# A minibinder on a DUF6916 domain: questions at the interface

The target is a bacterial DUF6916 domain-containing protein.

Target sequence: MLDTVKRKDFAKHLKETFHVQADLPEPLAFKLIEVNKLGSKKKKGEKGRRPFSVIFRGPADRILPQRIYQVSHKKMGTFDLFLVPVGQDAHGIQYEALFT

Starting binder, the first reference: MTAKEEFEKYMRETFAAKKAANRRMVELVVQIRRSKSEAKRAALKKELLEVFEENQRVDNPFMAEVARQ

The two are predicted to dock like this:
Amino acid sequence: MLDTVKRKDFAKHLKETFHVQADLPEPLAFKLIEVNKLGSKKKKGEKGRRPFSVIFRGPADRILPQRIYQVSHKKMGTFDLFLVPVGQDAHGIQYEALFT
Amino acid sequence: MTAKEEFEKYMRETFAAKKAANRRMVELVVQIRRSKSEAKRAALKKELLEVFEENQRVDNPFMAEVARQ
Repeated sequence: MLDTVKRKDFAKHLKETFHVQADLPEPLAFKLIEVNKLGSKKKKGEKGRRPFSVIFRGPADRILPQRIYQVSHKKMGTFDLFLVPVGQDAHGIQYEALFT
Repeated sequence: MTAKEEFEKYMRETFAAKKAANRRMVELVVQIRRSKSEAKRAALKKELLEVFEENQRVDNPFMAEVARQ
């Protein structure tokens, strides 16, 4: 089975905490709440990875500007994600990162 | 409508627009990958950049409003 390590890694860490460096004394705690397959279904014989996104929920009391952030997770390590605020609910602000 | 209600409407509309832009950008990426024409790919890449840049412009007034919270 060929699967993209990044999508599979995110999916197995649903509901886990990631830490976002936002130029504050302490990193912000974000919760991974969604991993979504995006784009149209692959056509017969088509190569490459189907796009996906992840959605994090961050603190309710602030909205981070749309930009690249350093994100870390205890098992996935440290990486850079372009985070876009795309929603909110009673528990916080939702941010989406695209993987194309 | 009160100032609070106006801000909340602005927030909902801004978040929805950003999410829609993310979806449009993914559609464009898929179309670029499926196109055999260099001219078509170039036009699609131009549209992709325009979608991204327009969404960035909306961010600045939005963040100024949030910072006052």

Structures and outcomes alike are computed, not measured, so every binding effect described here is a prediction from a model.

## Helix 1 beside L38 and E96

Q: Describe the predicted binding consequence of a double mutant: R to E at position 23 in helix 1, with V to A at position 66 in helix 2.

A: Decline. In the reference, binder R23 packs on target L38 and forms a salt bridge with target E96, while binder V66 packs on target I63. E23 and A66 make no steady contact with the target. Binder K19 picks up a salt bridge with E96, but the mutant is still predicted to be worse. One plausible factor is charge, since E23 and target E96 are both negative. The two mutations are not separated here, and the reference stays as it was.

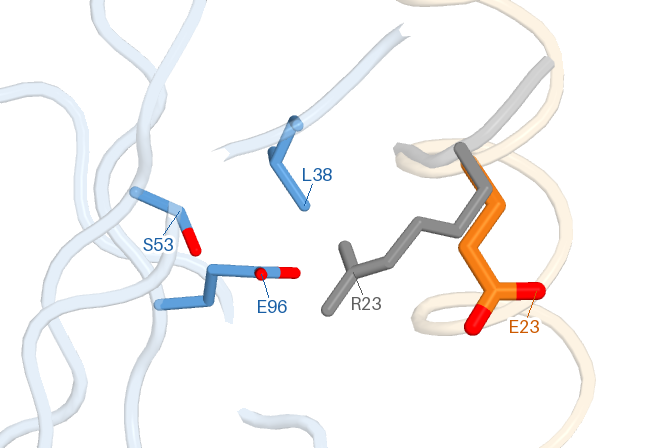
Close-up of R to E at position 23, old side chain gray and new one orange, with target residues L38, S53 and E96 in blue. Throughout, dashed lines are the polar contacts of just the one model drawn; the discussion ignores those that don't recur across predictions.

Q: Can R to K at position 23, made alone, be regarded as beneficial for predicted engagement of the target?

A: No, it is predicted to be detrimental. Lysine keeps the positive charge, yet K23 holds neither the packing on target L38 nor the salt bridge with target E96. Binder K19 again forms a salt bridge with E96. The lost contacts may contribute to the decline, and charge alone evidently does not stand in for arginine in this model. The reference is unchanged.

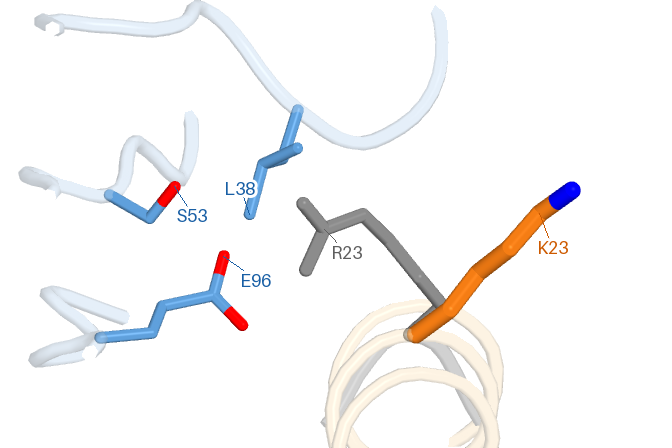
Close-up of R to K at position 23, with target residues L38, S53 and E96.

Q: Does the R to I mutant at position 23 outperform the reference in predicted binding?

A: No, it is predicted to underperform. Isoleucine is hydrophobic and might be expected to suit target L38, but I23 makes no steady contact with the target. Binder K19 now packs on target E96 as well as pairing with its charge. Isoleucine cannot form a salt bridge, which may be part of the cost. The reference keeps its arginine.

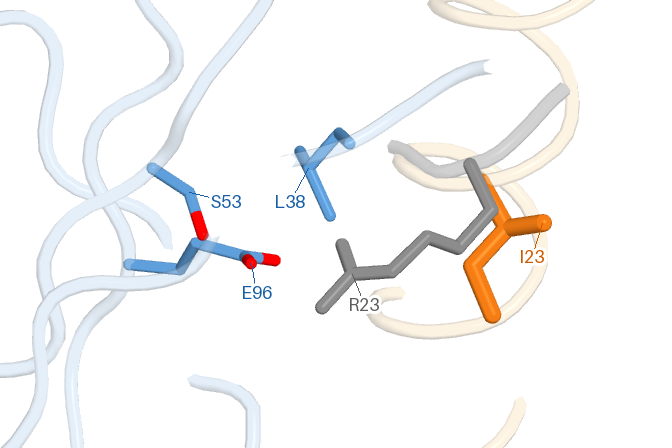
Close-up of R to I at position 23, with target residues L38, S53 and E96.

## Helix 1 over the I63 and P85 to Q88 surface

Q: Does F to K at position 15 in helix 1 disrupt the binder's predicted association with the target?

A: Yes, association is predicted to be severely disrupted. Binder F15 packs on target I63, P85, V86, G87 and Q88, a largely nonpolar surface. For K15 the model gives no reliable placement, so its new contacts cannot be read. A likely reason for the large drop is that a charged side chain is a poor substitute for an aromatic one on such a surface. F15 stays in the reference.

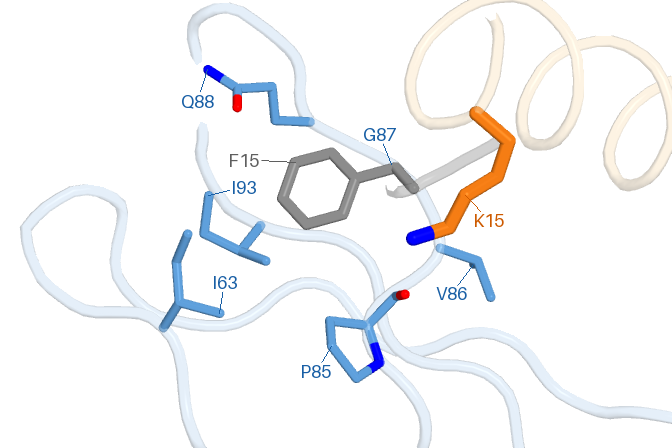
Close-up of F to K at position 15, with the mutant laid onto the earlier design's pose and target residues I63, P85, V86, G87, Q88 and I93 shown.

Q: Describe the predicted binding consequence of K to M at position 18, also in helix 1.

A: Improvement. Binder K18 forms a hydrogen bond to target Q66 and packs on target V84 and P85. M18 gives up the hydrogen bond but keeps both packing contacts. Elsewhere, binder D59 gains packing on target P65, and binder Q56 loses its hydrogen bond to Q66. The likely reason for the gain is that an uncharged, hydrophobic side chain suits V84 and P85 better. K to M is carried forward, and this mutant becomes the reference.

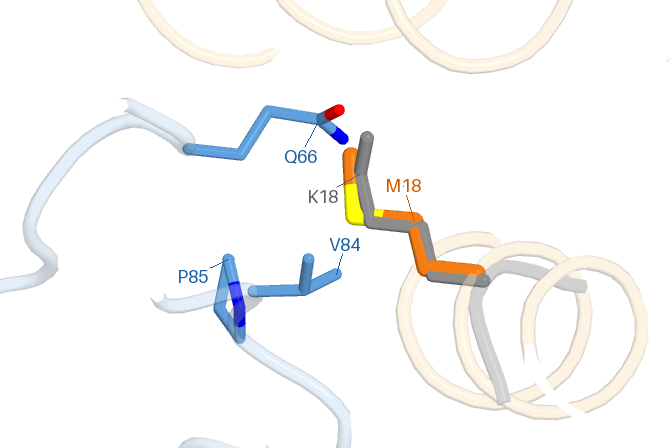
Close-up of K to M at position 18, with target residues Q66, V84 and P85.

## Helix 1 near T100 and the S40 to E46 loop

Q: Can V to K at position 29 together with R to P at position 33, both in helix 1, be regarded as beneficial for predicted engagement?

A: No, the pair is predicted to be strongly detrimental. Binder V29 packs on target T100, and K29 keeps that packing and adds a hydrogen bond. Binder R33 hydrogen-bonds to the backbone of target R49 and T100, whereas P33 makes no steady contact. In helix 2, the backbone of binder N55 gains a hydrogen bond to target Q66, and D59 loses its packing on target P65. Proline commonly disturbs a helix, which may explain the large drop, though the pair does not isolate it. The reference is retained.

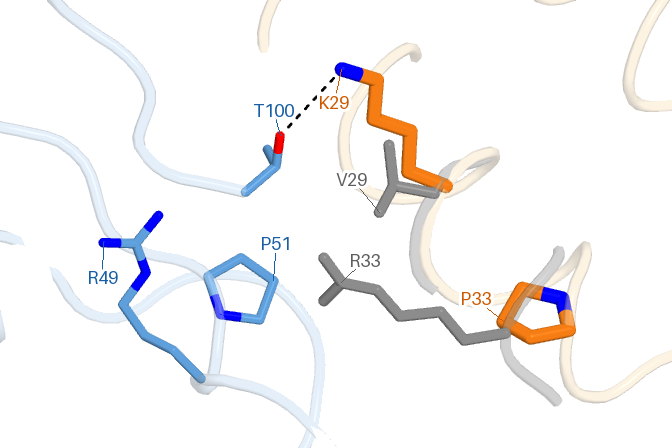
Close-up of V to K at position 29 and R to P at position 33, with target residues R49, P51 and T100.

Q: Does the mutant with K to I at position 19 and R to N at position 34, both in helix 1, outperform the reference in predicted binding?

A: No, it is predicted to underperform by a wide margin. Binder K19 packs on target V86. Binder R34 hydrogen-bonds to target S40 and to the backbone of target K41, packs on target K43 and E46, and forms a salt bridge with E46, despite lying close to the like charge of K43. Neither new side chain is placed reliably. Asparagine is shorter and uncharged, so it cannot replace the salt bridge; that may matter, but the two mutations are not separated. Neither is kept.

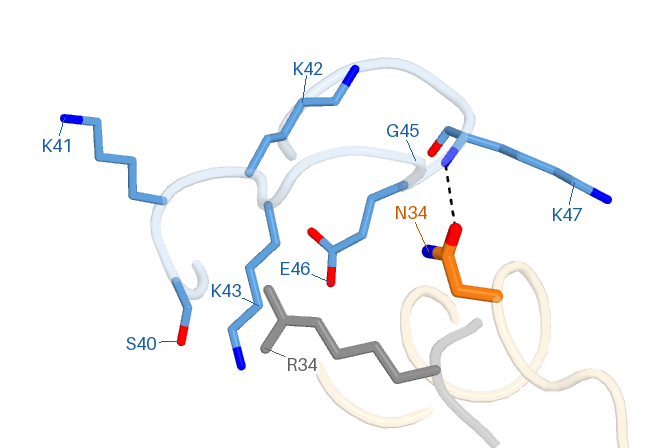
Close-up of R to N at position 34, with target residues S40, K41, K42, K43, G45, E46 and K47.

## F15 again, and helix 2 facing Q66

Q: Does F to Y at position 15 disrupt the binder's predicted association with the target?

A: Yes, it is predicted to be heavily disrupted. In the current reference, binder F15 packs on target I63, P85, V86, G87, Q88 and I93. Y15 keeps the four from P85 to Q88 and adds a hydrogen bond to Q88, but loses I63 and I93. Binder D59 also loses its contacts with target P65 and Q66, while N55 gains hydrogen bonds to Q66. Tyrosine's extra polar group probably fits poorly beside the hydrophobic residues. The reference keeps F15.

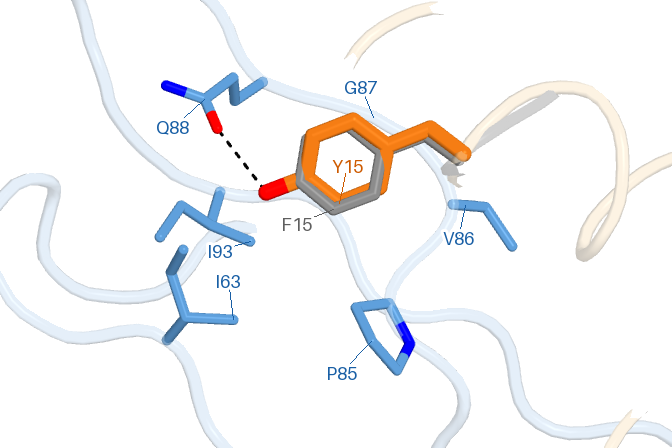
Close-up of F to Y at position 15, with target residues I63, P85, V86, G87, Q88 and I93.

Q: Describe the predicted binding consequence of N to S at position 55 with N to D at position 60, both in helix 2.

A: Improvement. In the reference, binder N55 only brushes target Q66 and V84; S55 forms a hydrogen bond to Q66. Position 60 has no steady target contact before or after. In helix 1, binder M11 now packs on target I63 and Q88, and M18 trades packing on target P85 for packing on Q66. The added contacts may account for the gain, but the credit belongs to the pair. Both mutations are carried forward with M18 in the new reference.

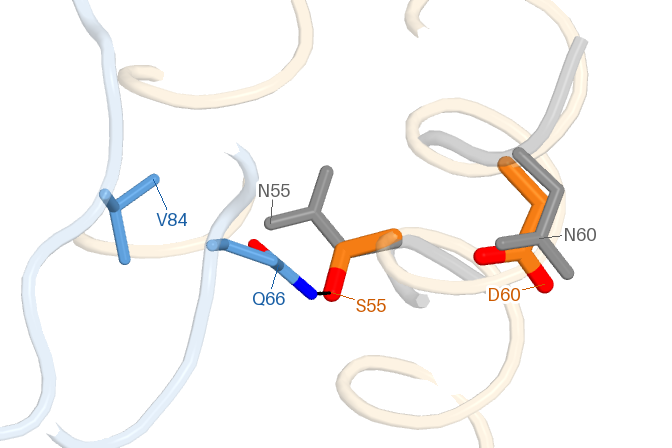
Close-up of N to S at position 55 and N to D at position 60, with target residues Q66 and V84.

## Helix 1 from E96 to T100

Q: Can R to L at position 23 together with V to N at position 29 be regarded as beneficial for predicted engagement?

A: No, the pair is predicted to be inconsequential. L23 loses the arginine's contacts with target L38 and E96, while N29 still packs on target T100. Binder K19 forms a salt bridge with E96, and M18 loses its packing on target Q66. K19's new salt bridge may compensate in part, but the same exchange accompanies poorer mutants at position 23, so it is not a full explanation. The reference stays.

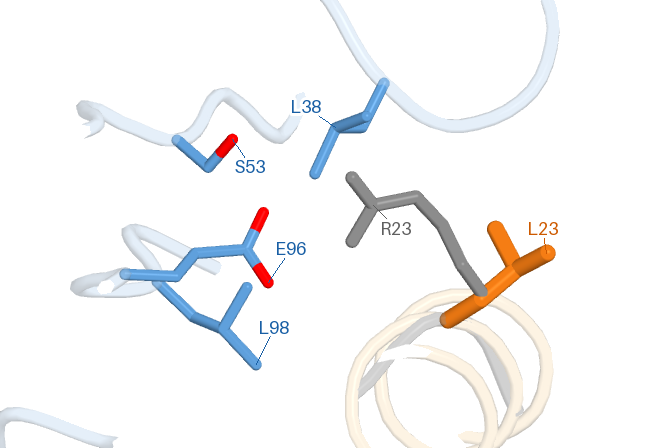
Close-up of R to L at position 23, with target residues L38, S53, E96 and L98.

Q: Does the mutant with R to D at position 23 and R to L at position 33 outperform the reference in predicted binding?

A: No, it is predicted to fall far short. The reference has binder R23 on target L38 and E96, and binder R33 hydrogen-bonded to the backbone of target R49 and T100. Neither D23 nor L33 has a trustworthy modelled position. Aspartate would put a negative charge where arginine pairs with negative E96, a possible reason for the drop, but the pair leaves the blame unassigned. Both arginines remain.

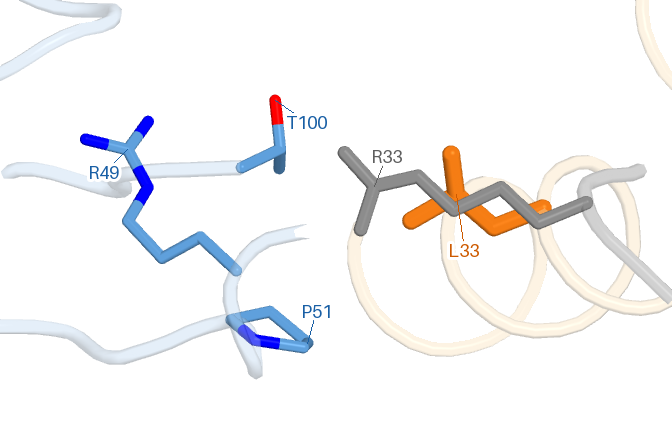
Close-up of R to L at position 33, with target residues R49, P51 and T100.

## Helix 2 along I63, P65 and Q66

Q: Does F to W at position 62 in helix 2 disrupt the binder's predicted association with the target?

A: No, association is predicted to be unaffected. Binder F62 packs on target I63; W62 does so too and adds target P85. Meanwhile binder M11 loses its packing on I63 and Q88. The larger aromatic side chain's gain may simply be offset by that loss. The reference keeps F62.

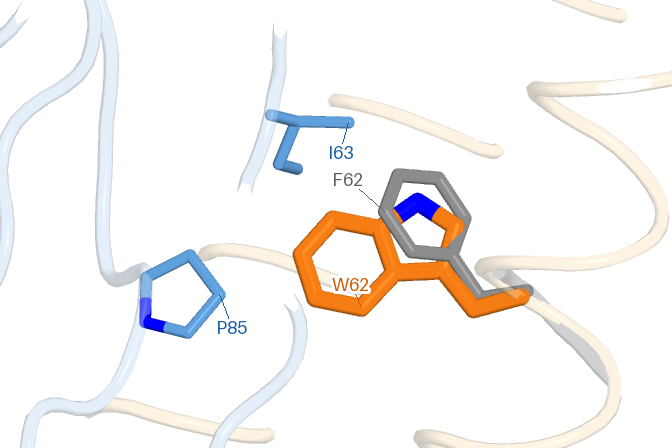
Close-up of F to W at position 62, with target residues I63 and P85.

Q: Describe the predicted binding consequence of R to H at position 33 in helix 1 with D to S at position 59 in helix 2.

A: None. H33 loses the hydrogen bonds to the backbone of target R49 and T100. Binder D59 packs on target Q66 and hydrogen-bonds to its backbone, whereas S59 merely grazes it. Binder M18 regains packing on target P85, but M11 loses I63 and F15 loses Q88. With so much lost, the contacts do not explain why the prediction holds level. The reference does not change.

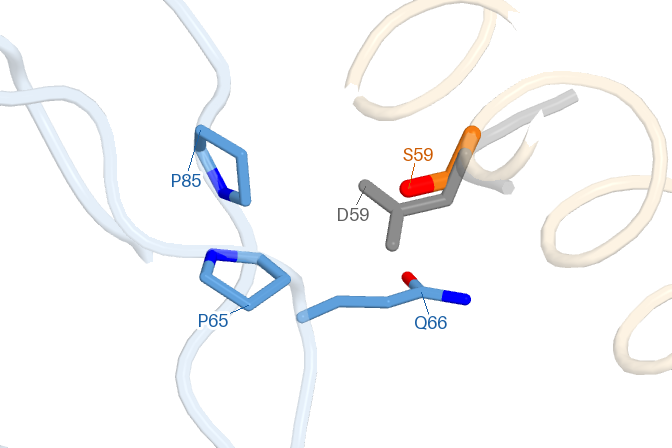
Close-up of D to S at position 59, with target residues P65, Q66 and P85.

Q: Can Q to E at position 31 in helix 1 with D to W at position 59 in helix 2 be regarded as beneficial for predicted engagement?

A: No, the pair is predicted to be detrimental. Position 31 has no steady target contact in either form. W59 replaces D59's contacts with Q66 by packing on target I63, P65 and P85, and binder V30 gains packing on target P51. In exchange, M11 loses I63, and both M18 and S55 lose Q66. Tryptophan's bulk may upset these neighbors, though the pair cannot prove it. D59 stays.

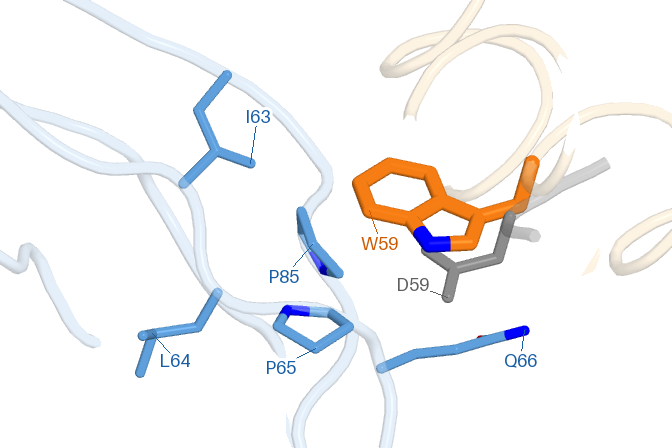
Close-up of D to W at position 59, with target residues I63, L64, P65, Q66 and P85.

## Helix 1 again, at positions 22 to 33

Q: Does the R to T mutant at position 23 outperform the reference in predicted binding?

A: No, they are predicted to perform alike. T23 has no steady target contact, so the packing on target L38 and the salt bridge with target E96 both go. Binder K19 packs on E96 and forms a salt bridge with it. The same rearrangement accompanies the poorer isoleucine mutant, tried on an earlier reference, so the contacts do not explain why threonine is tolerated. R23 remains.

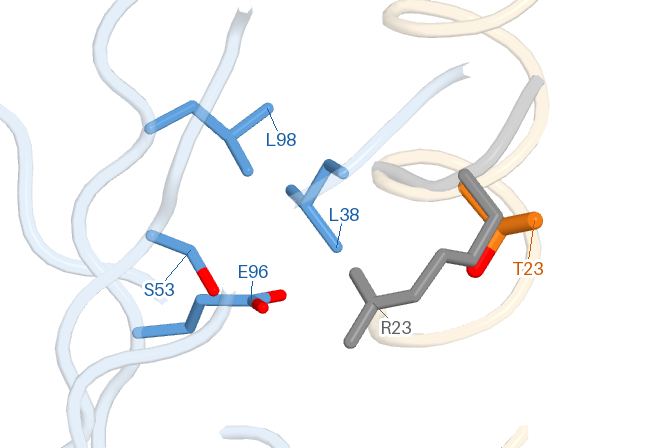
Close-up of R to T at position 23, with target residues L38, S53, E96 and L98.

Q: Does R to E at position 33, made alone, disrupt the binder's predicted association with the target?

A: No, association is predicted to be unaffected. E33 gives up the hydrogen bonds to the backbone of target R49 and T100 but forms a salt bridge with target K42. Binder R34 no longer packs on target K43 or sits close to its like charge. The new pairing of opposite charges may balance what is lost. The reference keeps R33.

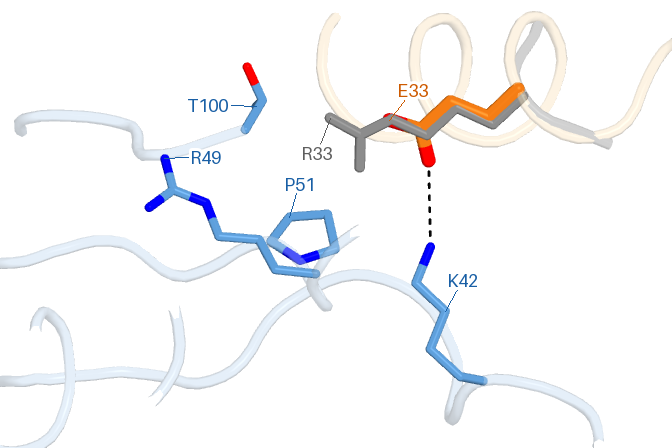
Close-up of R to E at position 33, with target residues K42, R49, P51 and T100.

Q: Describe the predicted binding consequence of N to H at position 22 with V to N at position 30, both in helix 1.

A: Decline, and a large one. Binder N22 hydrogen-bonds to target E96 and packs on target L98; H22 keeps both and adds packing on target V84 and E96. Position 30 only skims target G39, S40 and P51 before and after. Binder M11 loses I63, and R34 loses its hydrogen bond to S40 and its packing on K43. These changes do not clearly explain so large a drop, and neither mutation can be singled out. The reference stands.

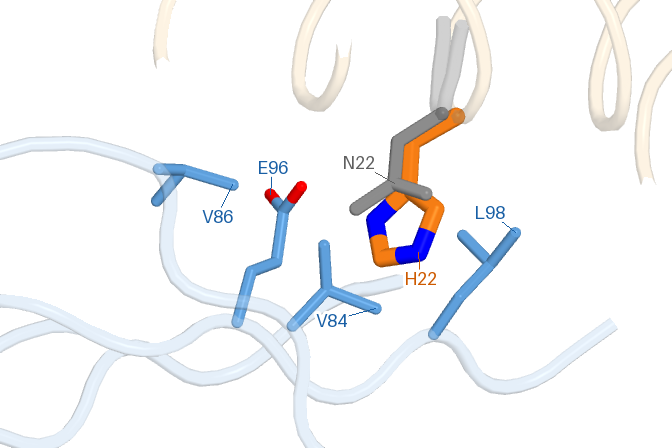
Close-up of N to H at position 22, with target residues V84, V86, E96 and L98.

## Helix 2 at F82

Q: Can F to M at position 52 in helix 2 be regarded as beneficial for predicted engagement?

A: No, it is predicted to be inconsequential. Binder F52 packs on target F82, and M52 makes no steady contact. The model therefore seems to place little weight on this aromatic contact. F52 stays in the reference.

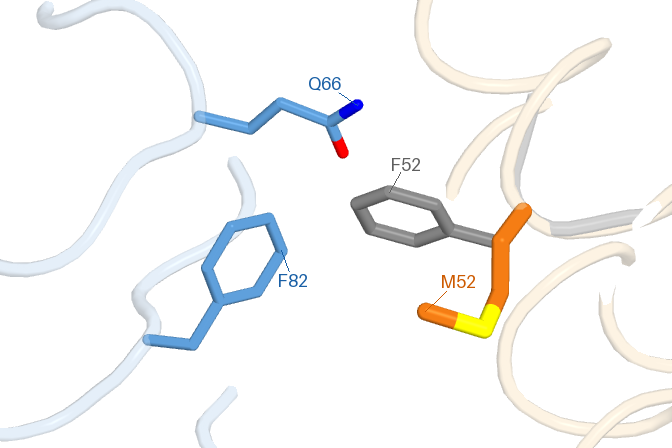
Close-up of F to M at position 52, with target residues Q66 and F82.

## The whole interface

The best design overall carries K to M at position 18, N to S at position 55 and N to D at position 60. It is predicted to be far better than the starting binder.

Final binder: MTAKEEFEKYMRETFAAMKAANRRMVELVVQIRRSKSEAKRAALKKELLEVFEESQRVDDPFMAEVARQ

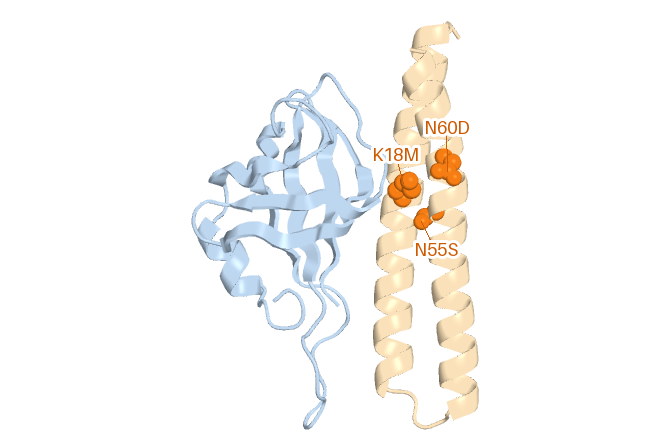
The whole final complex, target pale blue and binder pale orange, with the side chains that differ from the start as orange spheres.

What does this target want from a binder? The predictions most clearly favor phenylalanine at position 15, against target I63, I93 and the P85 to Q88 stretch. A charge there, or even tyrosine's added polar group, is best avoided. Position 18 favors an uncharged, hydrophobic side chain such as methionine near target V84. In helix 2, serine at 55 with aspartate at 60 is favored as a pair, with S55 reaching target Q66.

At position 23, no replacement beats arginine. Lysine and isoleucine are predicted to be worse alone, threonine holds level, and glutamate and aspartate appear only in declining pairs, so a negative charge near target E96 is a doubtful choice. Position 33 is more permissive: glutamate alone holds level, as does histidine in a pair, while proline and leucine occur in pairs that fall sharply. R34, with its contacts to target S40, K41 and E46, is prudent to keep, although its one replacement came with a change at K19.

Positions 52 and 62 tolerate the single changes tried, to methionine and tryptophan respectively. D59 can become serine in a pair that holds level, but tryptophan there belongs to a declining pair. N22 and V30 are safest left alone together, since the model does not show which change does the harm.